Editing a minibinder against topoisomerase 6 subunit A

The target is the Topo IIA-type catalytic domain of type 2 DNA topoisomerase 6 subunit A from Natronomonas pharaonis.

Target sequence: TEDEIARERLIELASDFYDQFAEGEVPTMEIPTRTKSNIVFDEDKDVWVYGDRTSTRSANSVRGAQKLLKAIYTIEFLADQLEQGRSSTLRELYYLSESWDEERAQFNDQDESNQLVEDLEIVSKVTREDFHMRPEESGA

Starting minibinder, 78 residues: SRRREERARLLALLRRLRMAGRFLVDHMFTYEREMRENGDTPEAVRLLLALFLRAARERAERYRRAYPQALADVRAEQ

The predicted pose of the binder on its target:
Amino acid sequence: TEDEIARERLIELASDFYDQFAEGEVPTMEIPTRTKSNIVFDEDKDVWVYGDRTSTRSANSVRGAQKLLKAIYTIEFLADQLEQGRSSTLRELYYLSESWDEERAQFNDQDESNQLVEDLEIVSKVTREDFHMRPEESGA
Amino acid sequence: SRRREERARLLALLRRLRMAGRFLVDHMFTYEREMRENGDTPEAVRLLLALFLRAARERAERYRRAYPQALADVRAEQ
């Protein structure tokens, strides 16, 4: 099912991060560069996709290590959300992070959490809806 | 059941990953602080990183040997 696929992708992502730790490597993640110059049209699928340019997110500095830690906590949040059958908005994720037991994993603002979820969609090749993220409600 | 076993495996993996990530951040903050007190240079930062990688490998090997026990511990908490 879609939930089984999303769970498998979270396991793969978490395993990849952990395996890098286990090999004594500084964990990295290659993310397509999110610029207009790196967007190409896929004529076969009739959609716009990211091209070949990537940037490396590396934990080779304090800032990079913190970003990785935030990703780890977010992966755990998404996995728990899938397991419990719950859903949340991006705003709710941001506010929930303020209760995480590691201050260095908490998001500084909502733009940061939004970008991380976008990164995870791209890397995992599933959508945020597959992780039970609801769209933000518009002025209802 | 199979779903319960898959959940336990996922939780054990996530627990391992969280501990590894906190370990990384703790060591990076500690090493950066110590190197800053003794002259913060690019070479000092590279040494700090090399020391971290060695410690992370040693920690990962110890955890790898204990992984079956960690999985059993997660199942017992259910």

All structures and changes in binding described here come from computation, not from measurement.

Round 1 makes the edit R7D in the binder's first helix, and it is predicted to be neutral. The starting design has no reliable modelled position on the target, and reversing this charge does not give it one, so there are no contacts to compare. The start remains the working design.

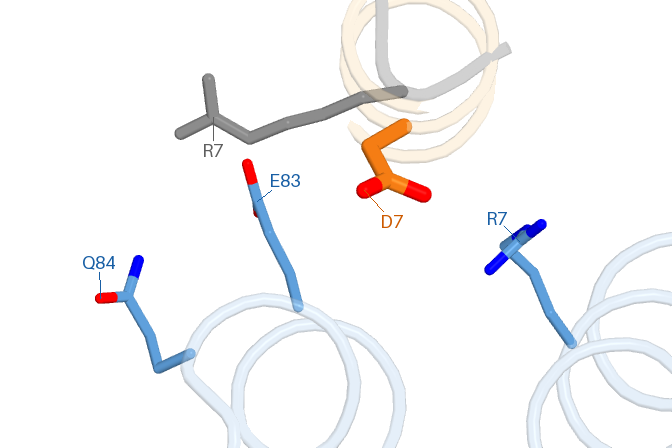
Binder edit R7D near target R7, E83 and Q84, with the old side chain in gray, the new one in orange and target residues in blue. The close-ups each come from a single predicted structure, whose polar contacts are dashed; some don't hold up in repeat predictions, and the text doesn't count them.

Round 2 tries E6Q, and predicted binding stays just as poor. Replacing this helix 1 acid with an amide of similar size leaves the binder's placement uncertain, and the edit is dropped.

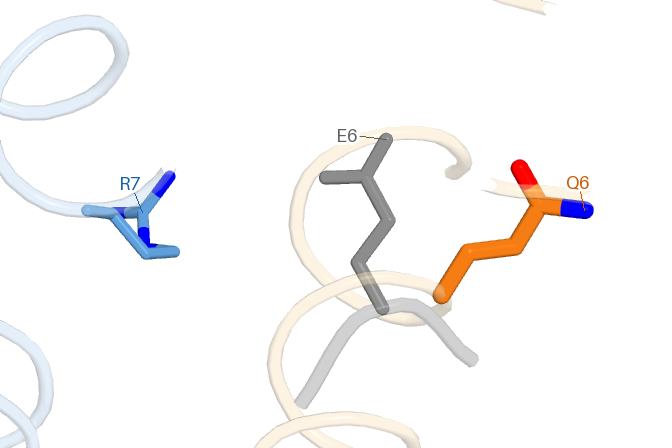
Binder edit E6Q beside target R7.

Round 3 combines R3E and L14G in helix 1 with Y63F in helix 2, which is expected to neither help nor hurt. A reversed charge, a deleted side chain and a lost hydroxyl still yield no dependable complex. None is kept.

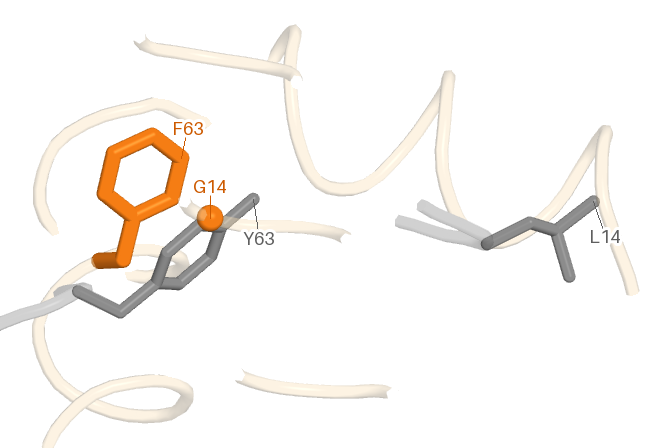
Binder edits L14G and Y63F, with the old binder overlaid on the new pose and no target residue near enough to draw.

In round 4, D26W leaves predicted affinity equally low. A large aromatic ring offers more surface to bury than aspartate, but the binder still finds no definite site, so the working design is unchanged.

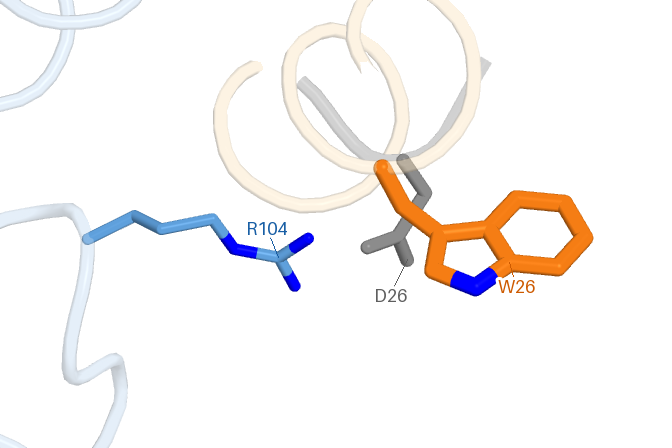
Binder edit D26W beside target R104.

Round 5 brings together R7D, L11R and F29E, and the set is predicted to strengthen binding greatly. Helix 1 now docks in a defined way. Binder D7 forms a salt bridge with target R7, although it also lies against the like-charged target E83. Binder R11 pairs with that E83, and farther along, binder E29 rests on target V62 and pairs with target R104.

Matching charges at well-separated points plausibly fixes the helix in register. R7D was not enough alone in round 1, but the individual contributions cannot be separated further. All three edits enter the working design.

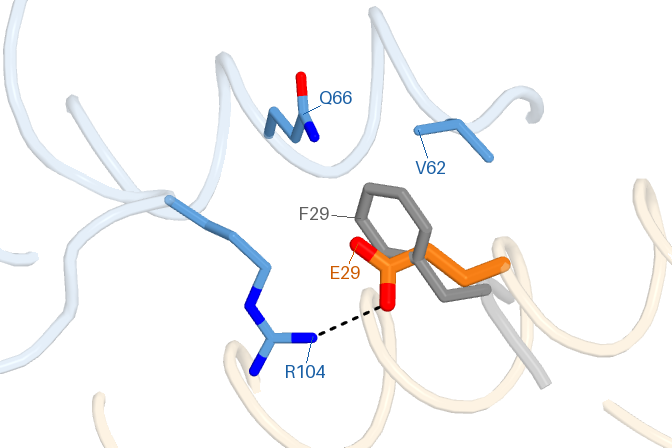
Binder edit F29E with target V62, Q66 and R104.

Round 6 repeats E6Q on this background, and predicted affinity is higher. Binder E6 had a salt bridge to target R7. Q6 instead lies against target R7 and I11 and hydrogen bonds to target E8 and the backbone of target E4. An amide can donate hydrogen bonds where a carboxylate cannot, which may suit this acidic stretch.

Elsewhere, binder L10 reaches target R7, while some contacts with target Y18 and A65 go. The edit is kept. Its lack of effect in round 2 suggests that such a refinement needs an already docked binder.

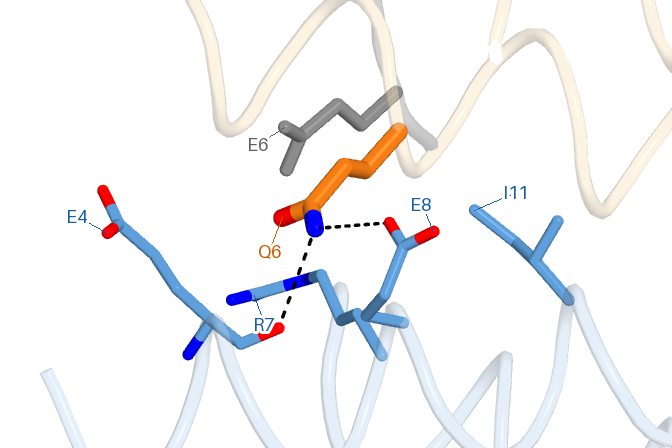
Binder edit E6Q among target E4, R7, E8 and I11.

Round 7 tests R3D, R22Y, E29L and V74S, which are predicted to destabilize the complex severely. The binder no longer has a trustworthy placement. Previously, binder R22 lay on target L69, hydrogen bonded to Y73 and formed salt bridges with D101 and E102, while binder E29 paired with target R104. Tyrosine and leucine cannot supply those charges, a likely part of the loss. However, binder R3 also touched the target, at R7 and E83, and only V74 had no stable contact, so no single edit takes the blame. The set is discarded.

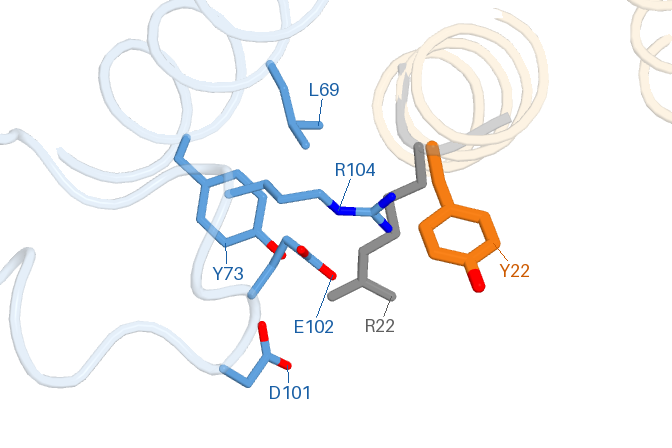
Binder edit R22Y with target L69, Y73, D101, E102 and R104.

Round 8 makes Y67L, which is predicted to be neutral. Neither side chain at this helix 2 position touches the target consistently, which probably explains the indifference. Small contact gains on helix 2 accompany losses on helix 1, and Y67 stays.

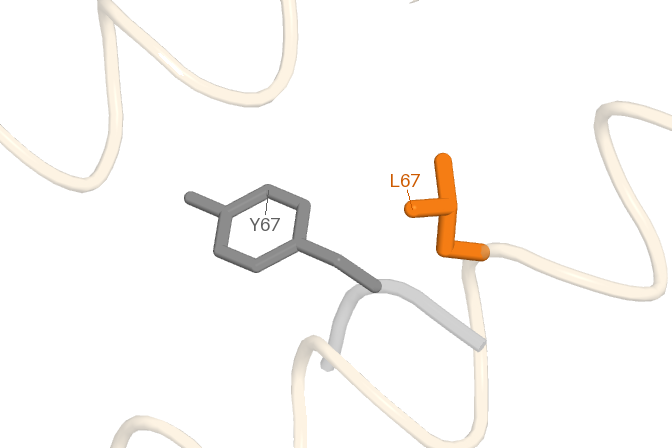
Binder edit Y67L, with the old binder superposed on the new pose and no target residue within drawing distance.

Round 9 tries L14G alone, and predicted affinity hardly moves. Binder L14 sits against target I75 and E76, whereas glycine only grazes E76. Losing that packing might seem costly, especially as glycine tends to loosen helices, but the leucine apparently contributes little. The edit is not carried forward.

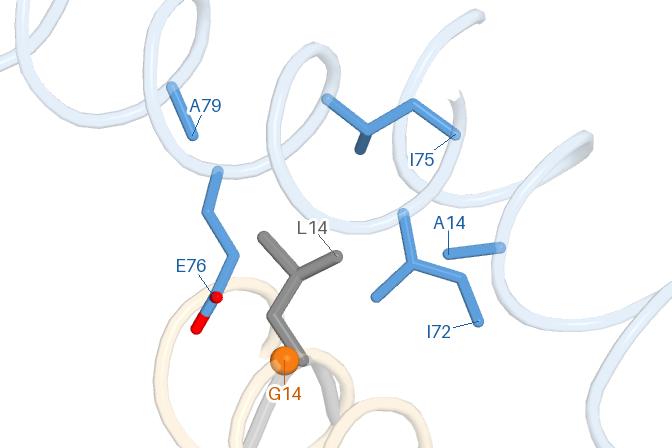
Binder edit L14G facing target A14, I72, I75, E76 and A79.

Round 10 applies Q6K, D7Q, M28N and R64G, together expected to make little difference. Binder K6 keeps touching target I11 and turns the hydrogen bond with target E8 into a salt bridge. Binder Q7 trades the salt bridge with target R7 for a hydrogen bond, reaches the target A79 backbone and removes the like charge beside target E83. Binder N28 retains methionine's contacts with target S61 and V62 and bonds to the backbone of target A59 and S61. Position 64 has no lasting contact either way. These exchanges may roughly cancel, and none is adopted.

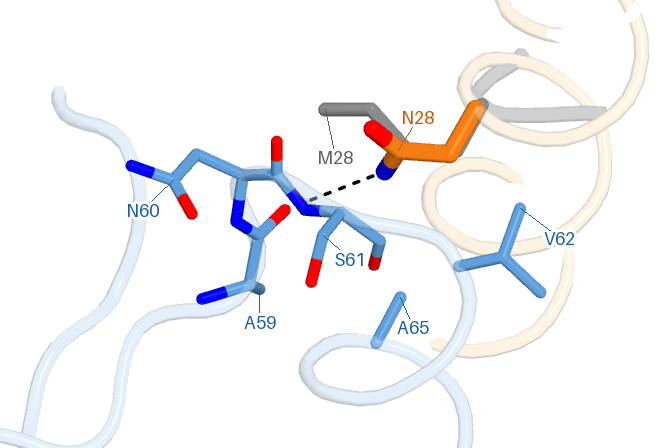
Binder edit M28N near target A59, N60, S61, V62 and A65.

In round 11, D26E is predicted to leave binding about the same. Either acid forms a salt bridge with target R104, so the extra methylene seems to add little. The working design keeps D26.

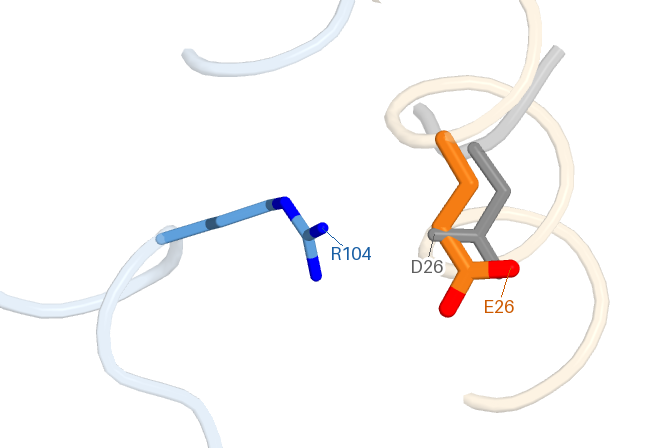
Binder edit D26E beside target R104.

Round 12 introduces L53E in helix 2 and is predicted to be slightly beneficial. Binder L53 leaned on target V26, while the glutamate makes no consistent contact, so the local change does not explain the gain. A small adjustment elsewhere might, since binder R18, M28 and Y67 pick up packing against target E76, A65 and Y18, respectively. L53E joins the working design.

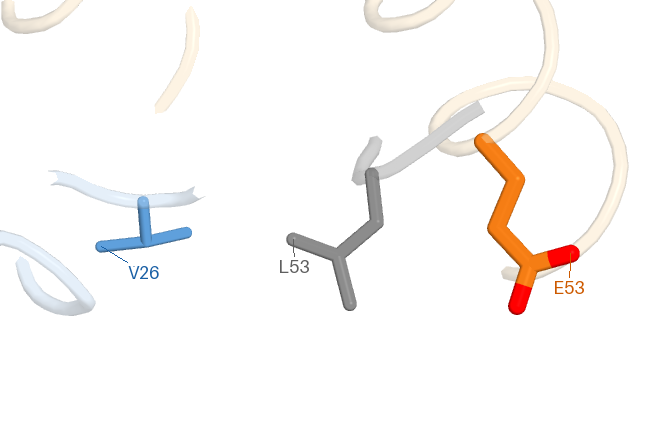
Binder edit L53E beside target V26.

Round 13 combines R3E, D7E and M28I, and predicted affinity is much lower. Locally the edits look harmless. Binder E3 replaces a like-charge encounter with target R7 by a salt bridge, and binder E7 behaves much as D7 did. Binder I28 retains target N60, S61 and V62, losing only A65.

Farther away, binder R22 loses its hydrogen bond to target Y73 and its salt bridge to target D101. That may contribute, but the contacts do not account well for so large a drop. The set is rejected.

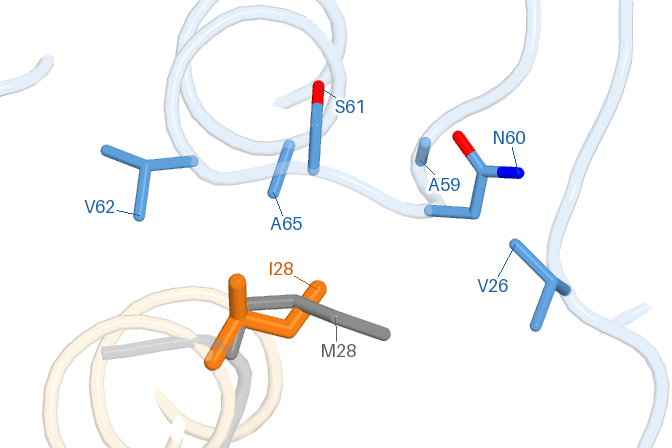
Binder edit M28I with target V26, A59, N60, S61, V62 and A65.

Round 14 makes R18K, G21Y, V25D and E32F, a set expected to hurt badly. The model can no longer place the binder with confidence. Binder G21 had been just within reach of target F21, L69 and I72, where a tyrosine may not fit. Binder V25 had nestled among target A65, Q66, L69 and R104, where aspartate would probably be partly buried.

The other edits alter binder R18, which paired with target E76, and binder E32, which hydrogen bonded to the target V62 backbone. Any of these could matter, and none is retained.

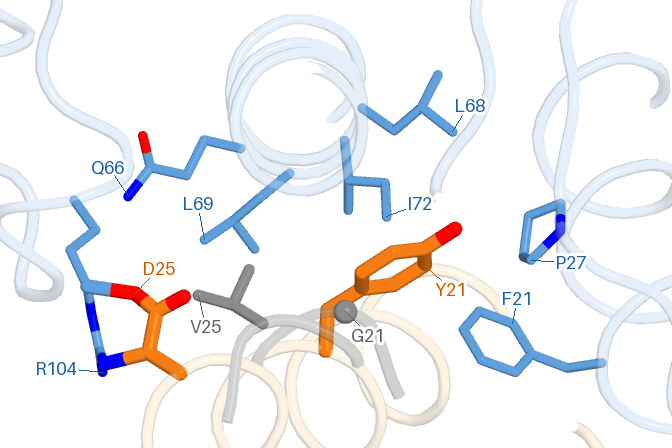
Binder edits G21Y and V25D among target F21, P27, Q66, L68, L69, I72 and R104.

Round 15 tests L14G, R16V, M28I and Y31L, which are predicted to stabilize the complex substantially. The binder shifts on the target. Where binder M28 touched target N60, S61, V62 and A65, I28 now meets V62, A65, Q66 and R104. Binder L31 reaches target V62, whereas Y31 had no stable partner. Binder V16 keeps the arginine's contact with target Y18, and binder G14 gives up leucine's packing to just brush target E76.

Compact hydrophobic side chains may let helix 1 seat better, although some packing on target L69 and I72 is lost. L14G was neutral alone and M28I belonged to a losing set, so the credit goes to the combination. All four edits are carried forward.

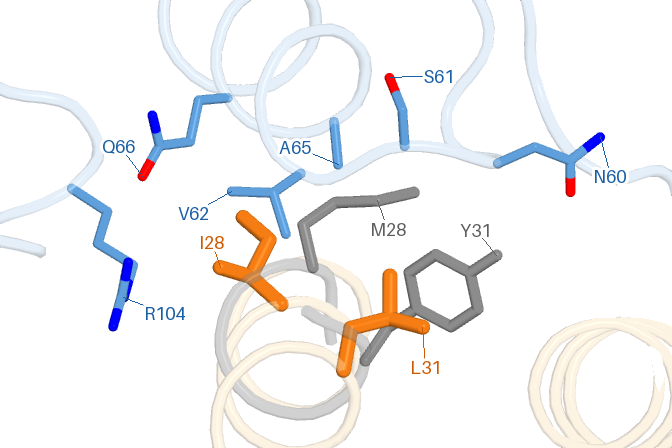
Binder edits M28I and Y31L near target N60, S61, V62, A65, Q66 and R104, with the old binder overlaid on the new pose.

Round 16 changes helix 2 with L49R, E53M and A56S, and the result is predicted to be neutral. Binder R49 loses leucine's contact with target N60. Binder M53 lies on target V26, as E53 also does since the shift. Binder S56 skims target G24, where alanine skimmed both G24 and E25. This edge of the interface seems tolerant, and the working design stands.

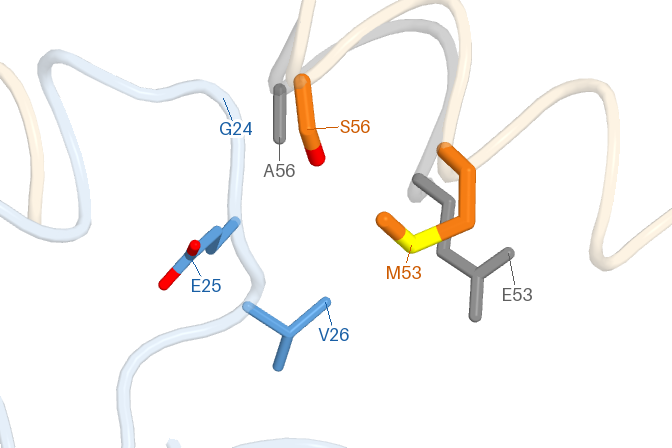
Binder edits E53M and A56S beside target G24, E25 and V26.

The best design overall is the one from round 15, with far higher predicted affinity than the start and a confidently modelled interface. It carries E6Q, R7D, L11R, L14G, R16V, M28I, F29E, Y31L and L53E.

Final sequence: SRRREQDARLRALGRVLRMAGRFLVDHIETLEREMRENGDTPEAVRLLLALFERAARERAERYRRAYPQALADVRAEQ

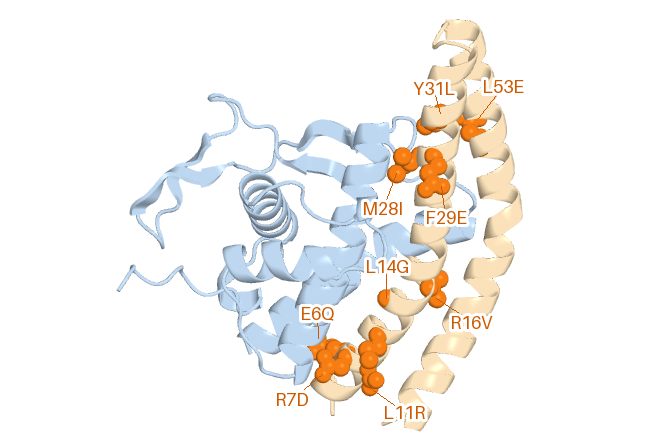
The whole final complex, with the target in pale blue, the binder in pale orange and side chains that differ from the start as orange spheres.

Against this target, the predictions favor a long first helix with a hydrophobic face bordered by matched charges. Near its start, they favor a hydrogen bond donor at binder position 6 for target E8, aspartate at 7 for target R7 (glutamine is tolerated in one combination), and arginine at 11 for target E83. Binder L10, L13, V16, L17, A20 and L24 cover the nonpolar target surface running from L10 and I11 to Y18 and F21.

Farther along, the favored design has arginines at binder 18 and 22 for target E76, D101 and E102, aliphatic side chains at 25, 28 and 31 for the target's V62, A65 and L69 patch, and an acid within reach of target R104. That acid is binder E32 in the final model, though D26 and E29 fill the role earlier. Helix 2 adds aromatic packing from F52, Y63 and Y67, and tolerates the changes tried at 49, 53, 56, 64 and 67.

The predictions disfavor sets that strip the charges from binder 22 and 29, that put bulk at 21 along with a charge at 25, or that make position 3 acidic in a docked binder. Each of these warnings rests on combined edits, so it applies most firmly to the combinations tried.